User: The target is a bacterial iron-binding zinc finger protein of the CDGSH type, possibly just one domain of it.

Target sequence: MAEPIPAQKSPYAVDVTAGKKYFWCACGRSKGQPFCDGSHKGTGLAPIAWDAKVSEQVYFCGCKSTHTKPLCDGTHNAL

Starting minibinder: SYEVLVDNLDEMDGEDFEIVAQNVANPADDILVAKNGDREKIMKAREAMIKEGAKDPEARAAFIKLAKKVLGL

Where is the site?

Expert: It spans the target's strand around Lys20 to Phe23 and nearby loops bearing Thr17, Lys31, Phe35, Cys36, Asp37, His40, Lys41 and Pro47. Every structure and outcome here is computed, not measured. Changes are always in the binder, and the template is the best design so far.

User: Ile19, in helix 2, rests on target Phe23, Cys36 and Pro47; Ala28 has no steady contact. Is I19M with A28V predicted to bind more strongly than the start?

Expert: Yes, much more strongly, and it becomes the template. Met19 keeps Phe23 and Pro47, while Val28 stays off the target. Flexible methionine may fit this hydrophobic patch better, though either change could contribute.

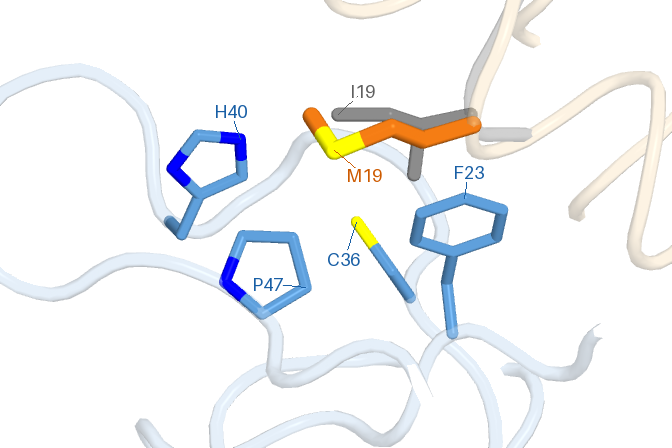
I19M near target Phe23 and Pro47, with the old side chain gray, the new orange and the target blue. The close-ups each come from a single predicted structure, whose polar contacts are dashed; the text counts only contacts that most of the models share.

User: Asp13 pairs with target Lys41, Met19 covers Phe23 and Pro47, and the binder's own Lys41 makes no steady contact. My colleague expects D13S, M19I and K41E to weaken binding. Do you agree?

Expert: Yes, it is predicted weaker. Ile19 regains target Cys36, but Ser13 loses the salt bridge and binder Asp16 its hydrogen bond to target His40, plausibly costly losses.

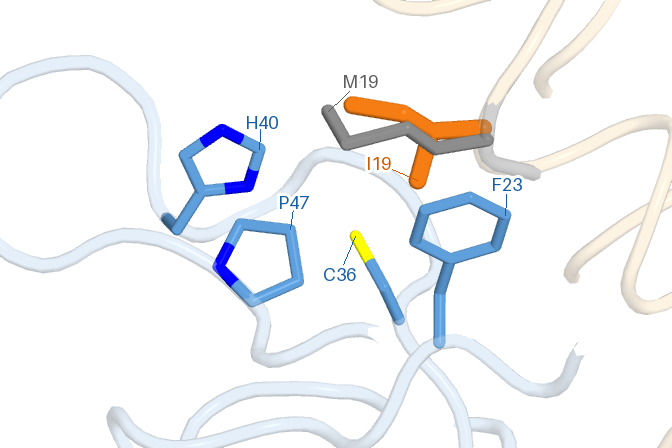
M19I beside target Phe23, Cys36 and Pro47.

User: Leu5, in helix 1, lies against target Gly32 and Asp37. Gain, loss or no change from L5Q with M19W?

Expert: A predicted loss. Gln5 trades target Gly32 for Lys31, and Trp19 adds His40, but binder Asp13 loses its salt bridge. The bulky ring may displace the neighboring loop.

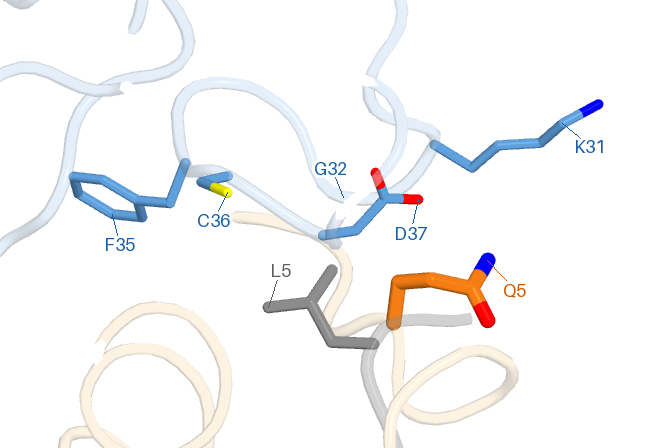
L5Q near target Lys31, Gly32 and Asp37.

User: Val20 sits on target Cys36 and Asp37, and Gly53 lies off the interface. Does combining L5A, V20A and G53A strengthen binding?

Expert: No, it is predicted far weaker, with no reliable placement on the target. Trimming two hydrophobic side chains probably leaves the loop poorly covered.

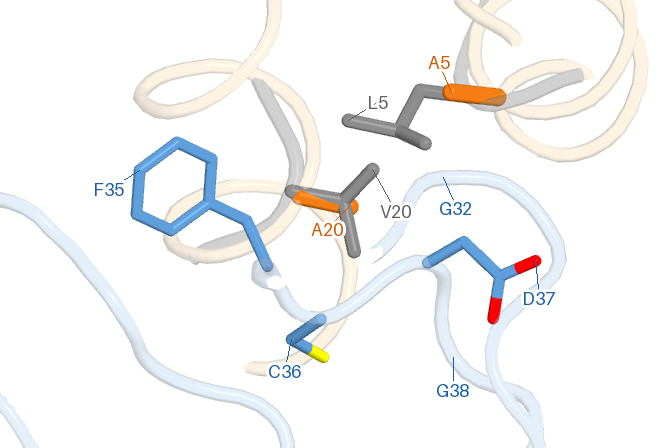
V20A and L5A by target Gly32, Cys36 and Asp37.

User: Asn26 hydrogen-bonds to the backbone at target Lys20 and Lys21 and touches Tyr22; Phe17 and Met49 lack steady contacts. Is my colleague right that F17Y, N26H and M49L bind more poorly?

Expert: Yes, far more poorly in the prediction, and the complex is uncertain. Histidine may not reproduce the small amide's fit against the strand, though the other changes could disturb the fold.

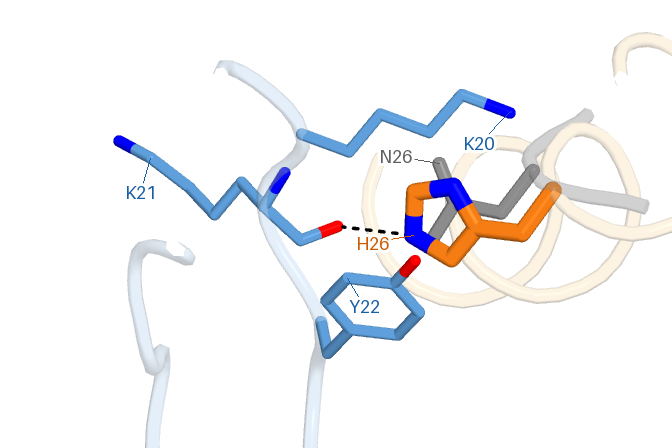
N26H beside target Lys20, Lys21 and Tyr22.

User: Ser1 grazes target Lys31 and Gly32, and Asp29 grazes Lys20. Gain or loss from S1L with D29E?

Expert: A large predicted loss. Leu1 reaches target Phe35 and Glu29 leans on Lys20, but binder Asn8 and Asn23 lose their backbone bonds to target Asp37 and Cys36. The added packing may shift the binder.

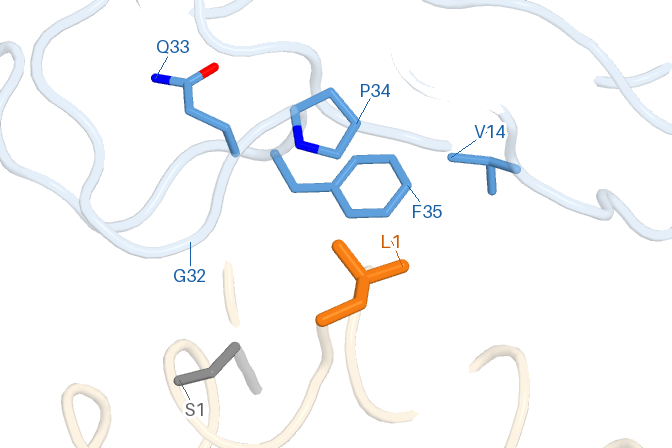
S1L near target Gly32 and Phe35.

User: Returning to those positions facing the target's strand, is M19F with N26H and D29N a stronger binder?

Expert: No, it is predicted much weaker, without a dependable binding arrangement. This second setback with His26 suggests asparagine matters there, without isolating it.

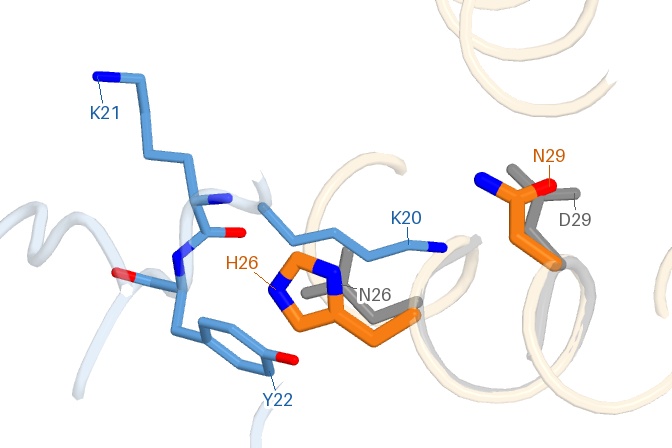
N26H and D29N, laid onto the earlier design's pose, by target Lys20, Lys21 and Tyr22.

User: Val4 touches target Lys31; Arg46 and Ala61 have no steady contacts. My colleague suspects V4S, R46S and A61K weaken binding. Your opinion?

Expert: No, predicted binding is stronger, and all three enter the template. Ser4 keeps target Lys31 and hydrogen-bonds to Asp37, although binder Asn26 and Asp30 lose bonds to target Lys20. A small hydroxyl plausibly suits this charged spot, but the distant changes may also help.

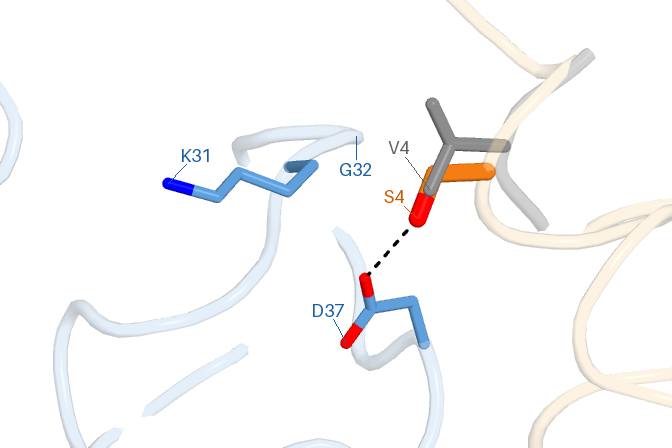
V4S between target Lys31 and Asp37.

User: In the binder's loop, Met12 brushes target Asp37 and Gly38, and Asp13 pairs with Lys41. Gain or loss from M12F with D13L?

Expert: A large modelled loss. Phe12 settles on that target loop, but Leu13 cannot form the salt bridge, and binder Asp16 releases target His40. Packing seems a poor substitute for these polar links.

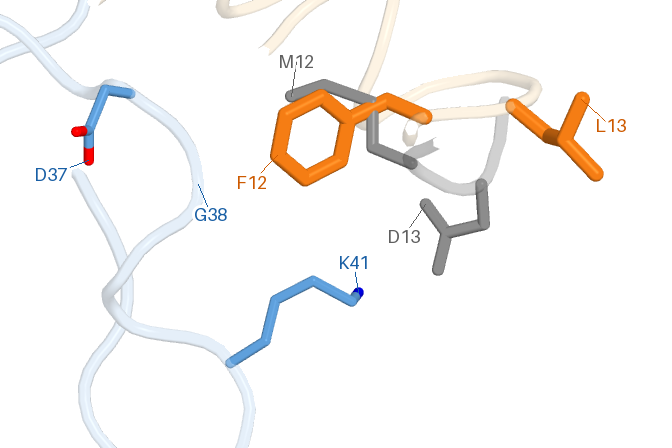
M12F and D13L near target Asp37, Gly38 and Lys41.

User: Asn8 bonds to the backbone of target Asp37, beside binder Leu5 and Met12. Does L5R with N8D and M12Y bind more strongly?

Expert: No, far more weakly by prediction. Arg5 keeps leucine's contacts and Tyr12 takes up the backbone bond, but Asp8 disengages, perhaps repelled by target Asp37. Binder Tyr2, Ser4 and Asp13 also lose interactions.

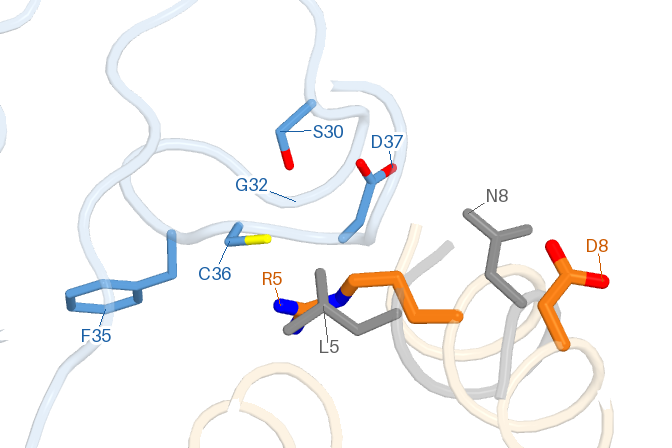
L5R and N8D near target Gly32 and Asp37.

User: Ala25 only skims target Lys20. Is N8S with A25S weaker, as my colleague thinks?

Expert: Yes, the predicted drop is large. Ser25 changes little, while Ser8 seems too short for the backbone bond to target Asp37. Binder Ser4 loses its bond there too.

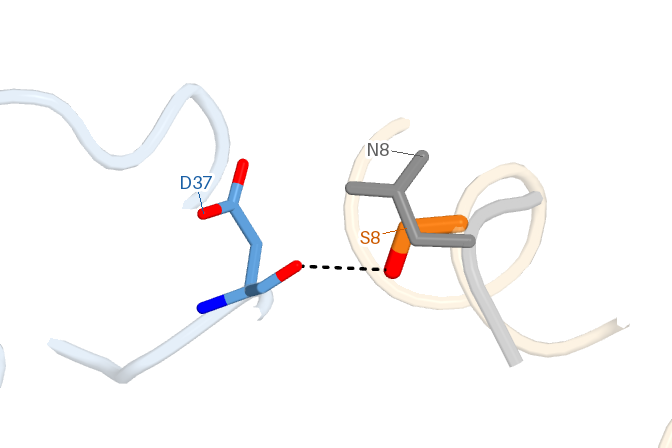
N8S beside target Asp37.

User: Tyr2 lies on target Phe35. Gain or loss from Y2W, L5R and M19L, which also alter the contacts with Gly32 and Phe23?

Expert: A large predicted loss, with no trustworthy complex. Three packing positions change together, so the cause is unresolved.

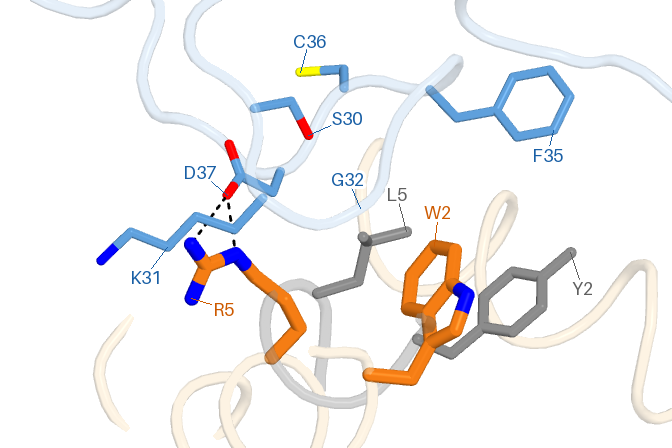
L5R and Y2W near target Gly32, Phe35 and Asp37.

User: Asp30 hydrogen-bonds to target Thr17, while Leu5 and Val20 flank Asp37. Is L5F with V20Q and D30T stronger?

Expert: No, it is predicted far weaker and finds no convincing position. Larger side chains may crowd the target's loop, and Thr30 also gives up a negative charge near target Lys20.

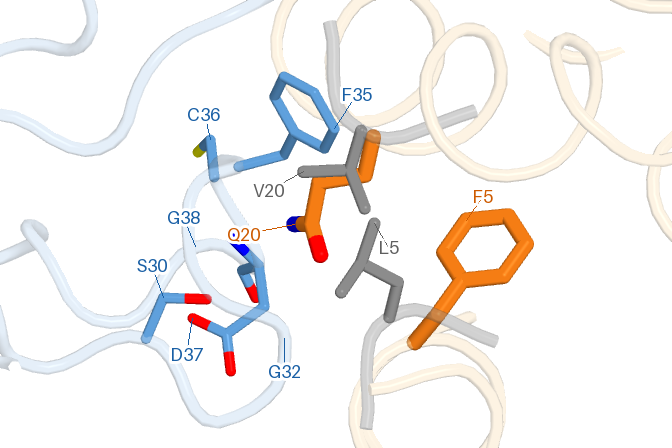
V20Q and L5F around target Cys36 and Asp37.

User: Asn23 bonds to the backbone of target Phe23 and Cys36 and touches Phe35. My colleague expects Y2F, L5I and N23D to bind more poorly. Do they?

Expert: Yes, much more poorly, as modelled. Asp23 retains those contacts, though a charge may be unwelcome there. Phe2 leaves target Phe35, Ile5 leaves Gly32, and binder Ser4 and Asn8 lose their bonds, suggesting helix 1 loosens.

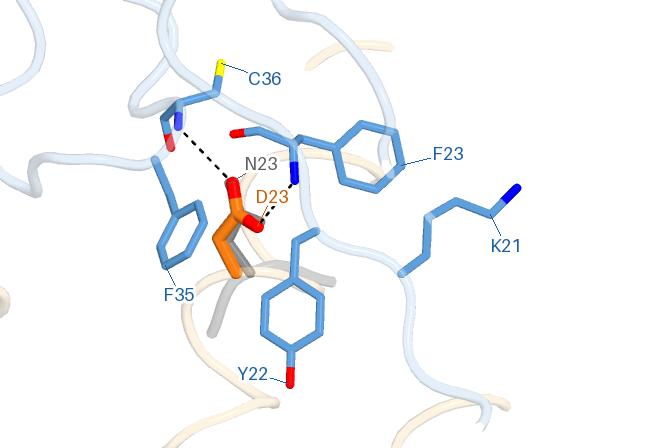
N23D among target Phe23, Phe35 and Cys36.

User: Ser4 bonds to target Asp37, and Ala25 skims Lys20. Gain or loss from S4Y with A25V?

Expert: A large predicted loss. Val25 gains nothing, and Tyr4 presses on target Lys31 and Asp37 without the hydrogen bond. Binder Asn8 and Asn23 each lose a backbone bond, perhaps because the ring wedges the partners apart.

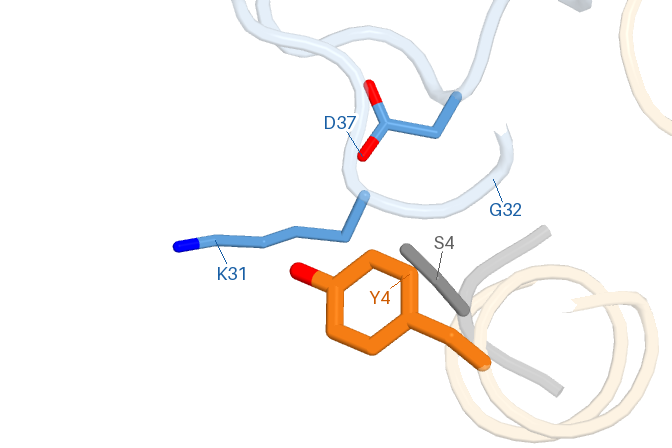
S4Y by target Lys31 and Asp37.

User: Met19 and Gln22 both touch target Phe23. Is M19W with Q22W stronger?

Expert: No, predicted weaker. The tryptophans reach no new target residues. Binder Asp29 loses a salt bridge to target Lys20 while Asp30 gains one, so the contacts offer no clear explanation.

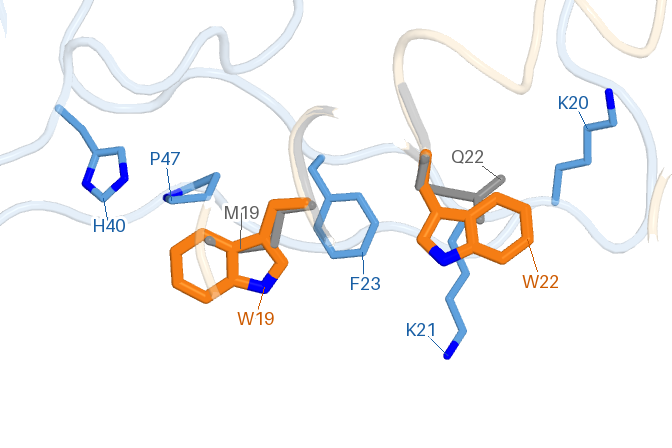
M19W and Q22W near target Phe23 and Pro47.

User: Arg39, in helix 3, just reaches target Thr17. Is my colleague right that S4I, R39E and K41E weaken binding?

Expert: Yes, greatly, in the prediction. Ile4 keeps target Lys31 but cannot hydrogen-bond to Asp37. Neither glutamate makes steady contact, so any effect of theirs is probably indirect.

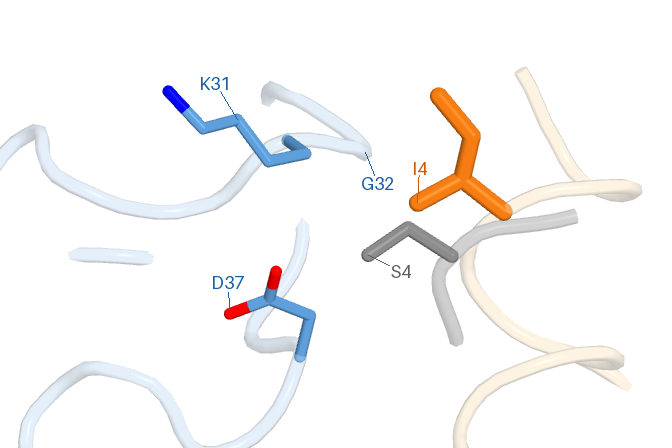
S4I near target Lys31 and Asp37.

User: Ser1 sits at the interface's edge, and Gln22 on target Phe23. Gain or loss from S1M with Q22E?

Expert: A large computed loss. Glu22 keeps its contact and Met1 reaches target Val14, Pro34 and Phe35. Yet the same two backbone bonds vanish as with Leu1, suggesting that bulk here shifts the binder.

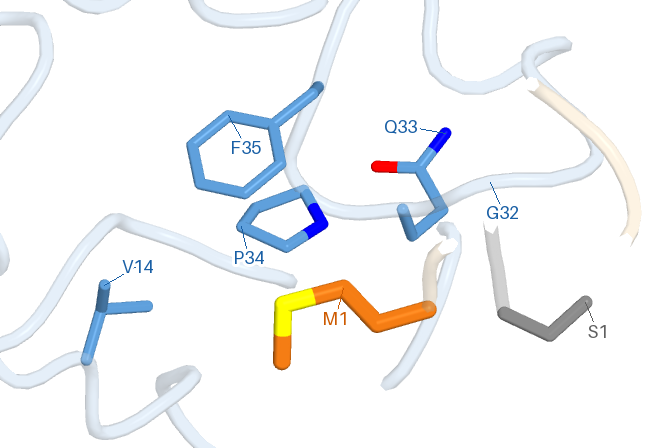
S1M against target Val14, Pro34 and Phe35.

User: Is S4I with R39P, again replacing the contacts with target Asp37 and Thr17, stronger than the template?

Expert: No, it is predicted weaker, though less severely than with the glutamates. Pro39 makes no steady contact and may strain its helix. Ile4 again lacks the bond to target Asp37, supporting a role for serine.

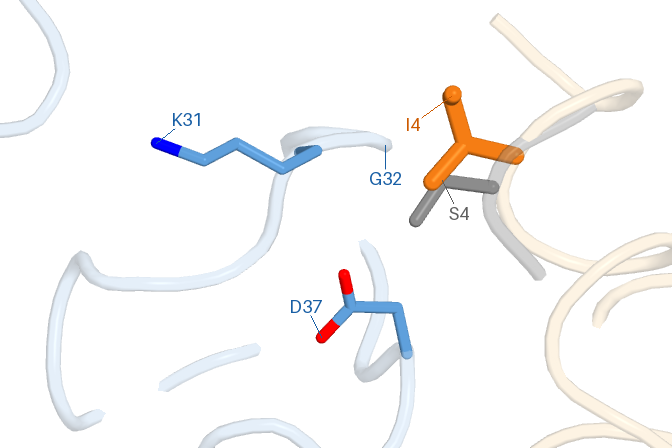
S4I beside target Lys31, Gly32 and Asp37.

User: Which design is best overall?

Expert: The one carrying V4S, I19M, A28V, R46S and A61K, predicted to bind far better than the start, with a confidently modelled interface.

Final sequence: SYESLVDNLDEMDGEDFEMVAQNVANPVDDILVAKNGDREKIMKASEAMIKEGAKDPEARKAFIKLAKKVLGL

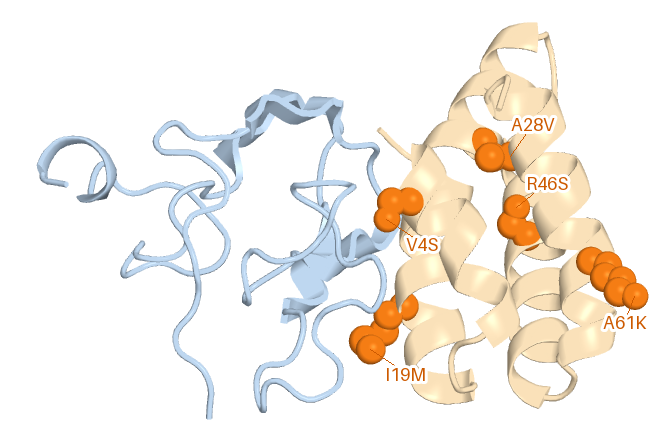
The final complex, with the target pale blue, the binder pale orange and side chains that differ from the start as orange spheres.

User: What does this target want from a binder?

Expert: The predictions favor precise polar contacts around moderately sized hydrophobic ones, although combined changes leave individual credit uncertain. Binder Asn8, Asn23 and Asn26 supply amides that bond to the target's backbone, and Ser4 offers a small hydroxyl to target Asp37. Acidic binder residues meet the target's polar edges: Asp13 and Asp16 at Lys41 and His40, Asp29 at Lys20, and Asp30 at Thr17.

For packing, they favor flexible Met19 on target Phe23 and Pro47, aliphatic Leu5 and Val20 against the loop around target Asp37, and aromatic Tyr2 on target Phe35. They disfavor bulk at binder positions 1 and 4, large rings at 19, shrinking or enlarging 5 and 20, replacing the asparagines, and removing the charge at 13. Extra packing that comes with lost hydrogen bonds is repeatedly a poor trade.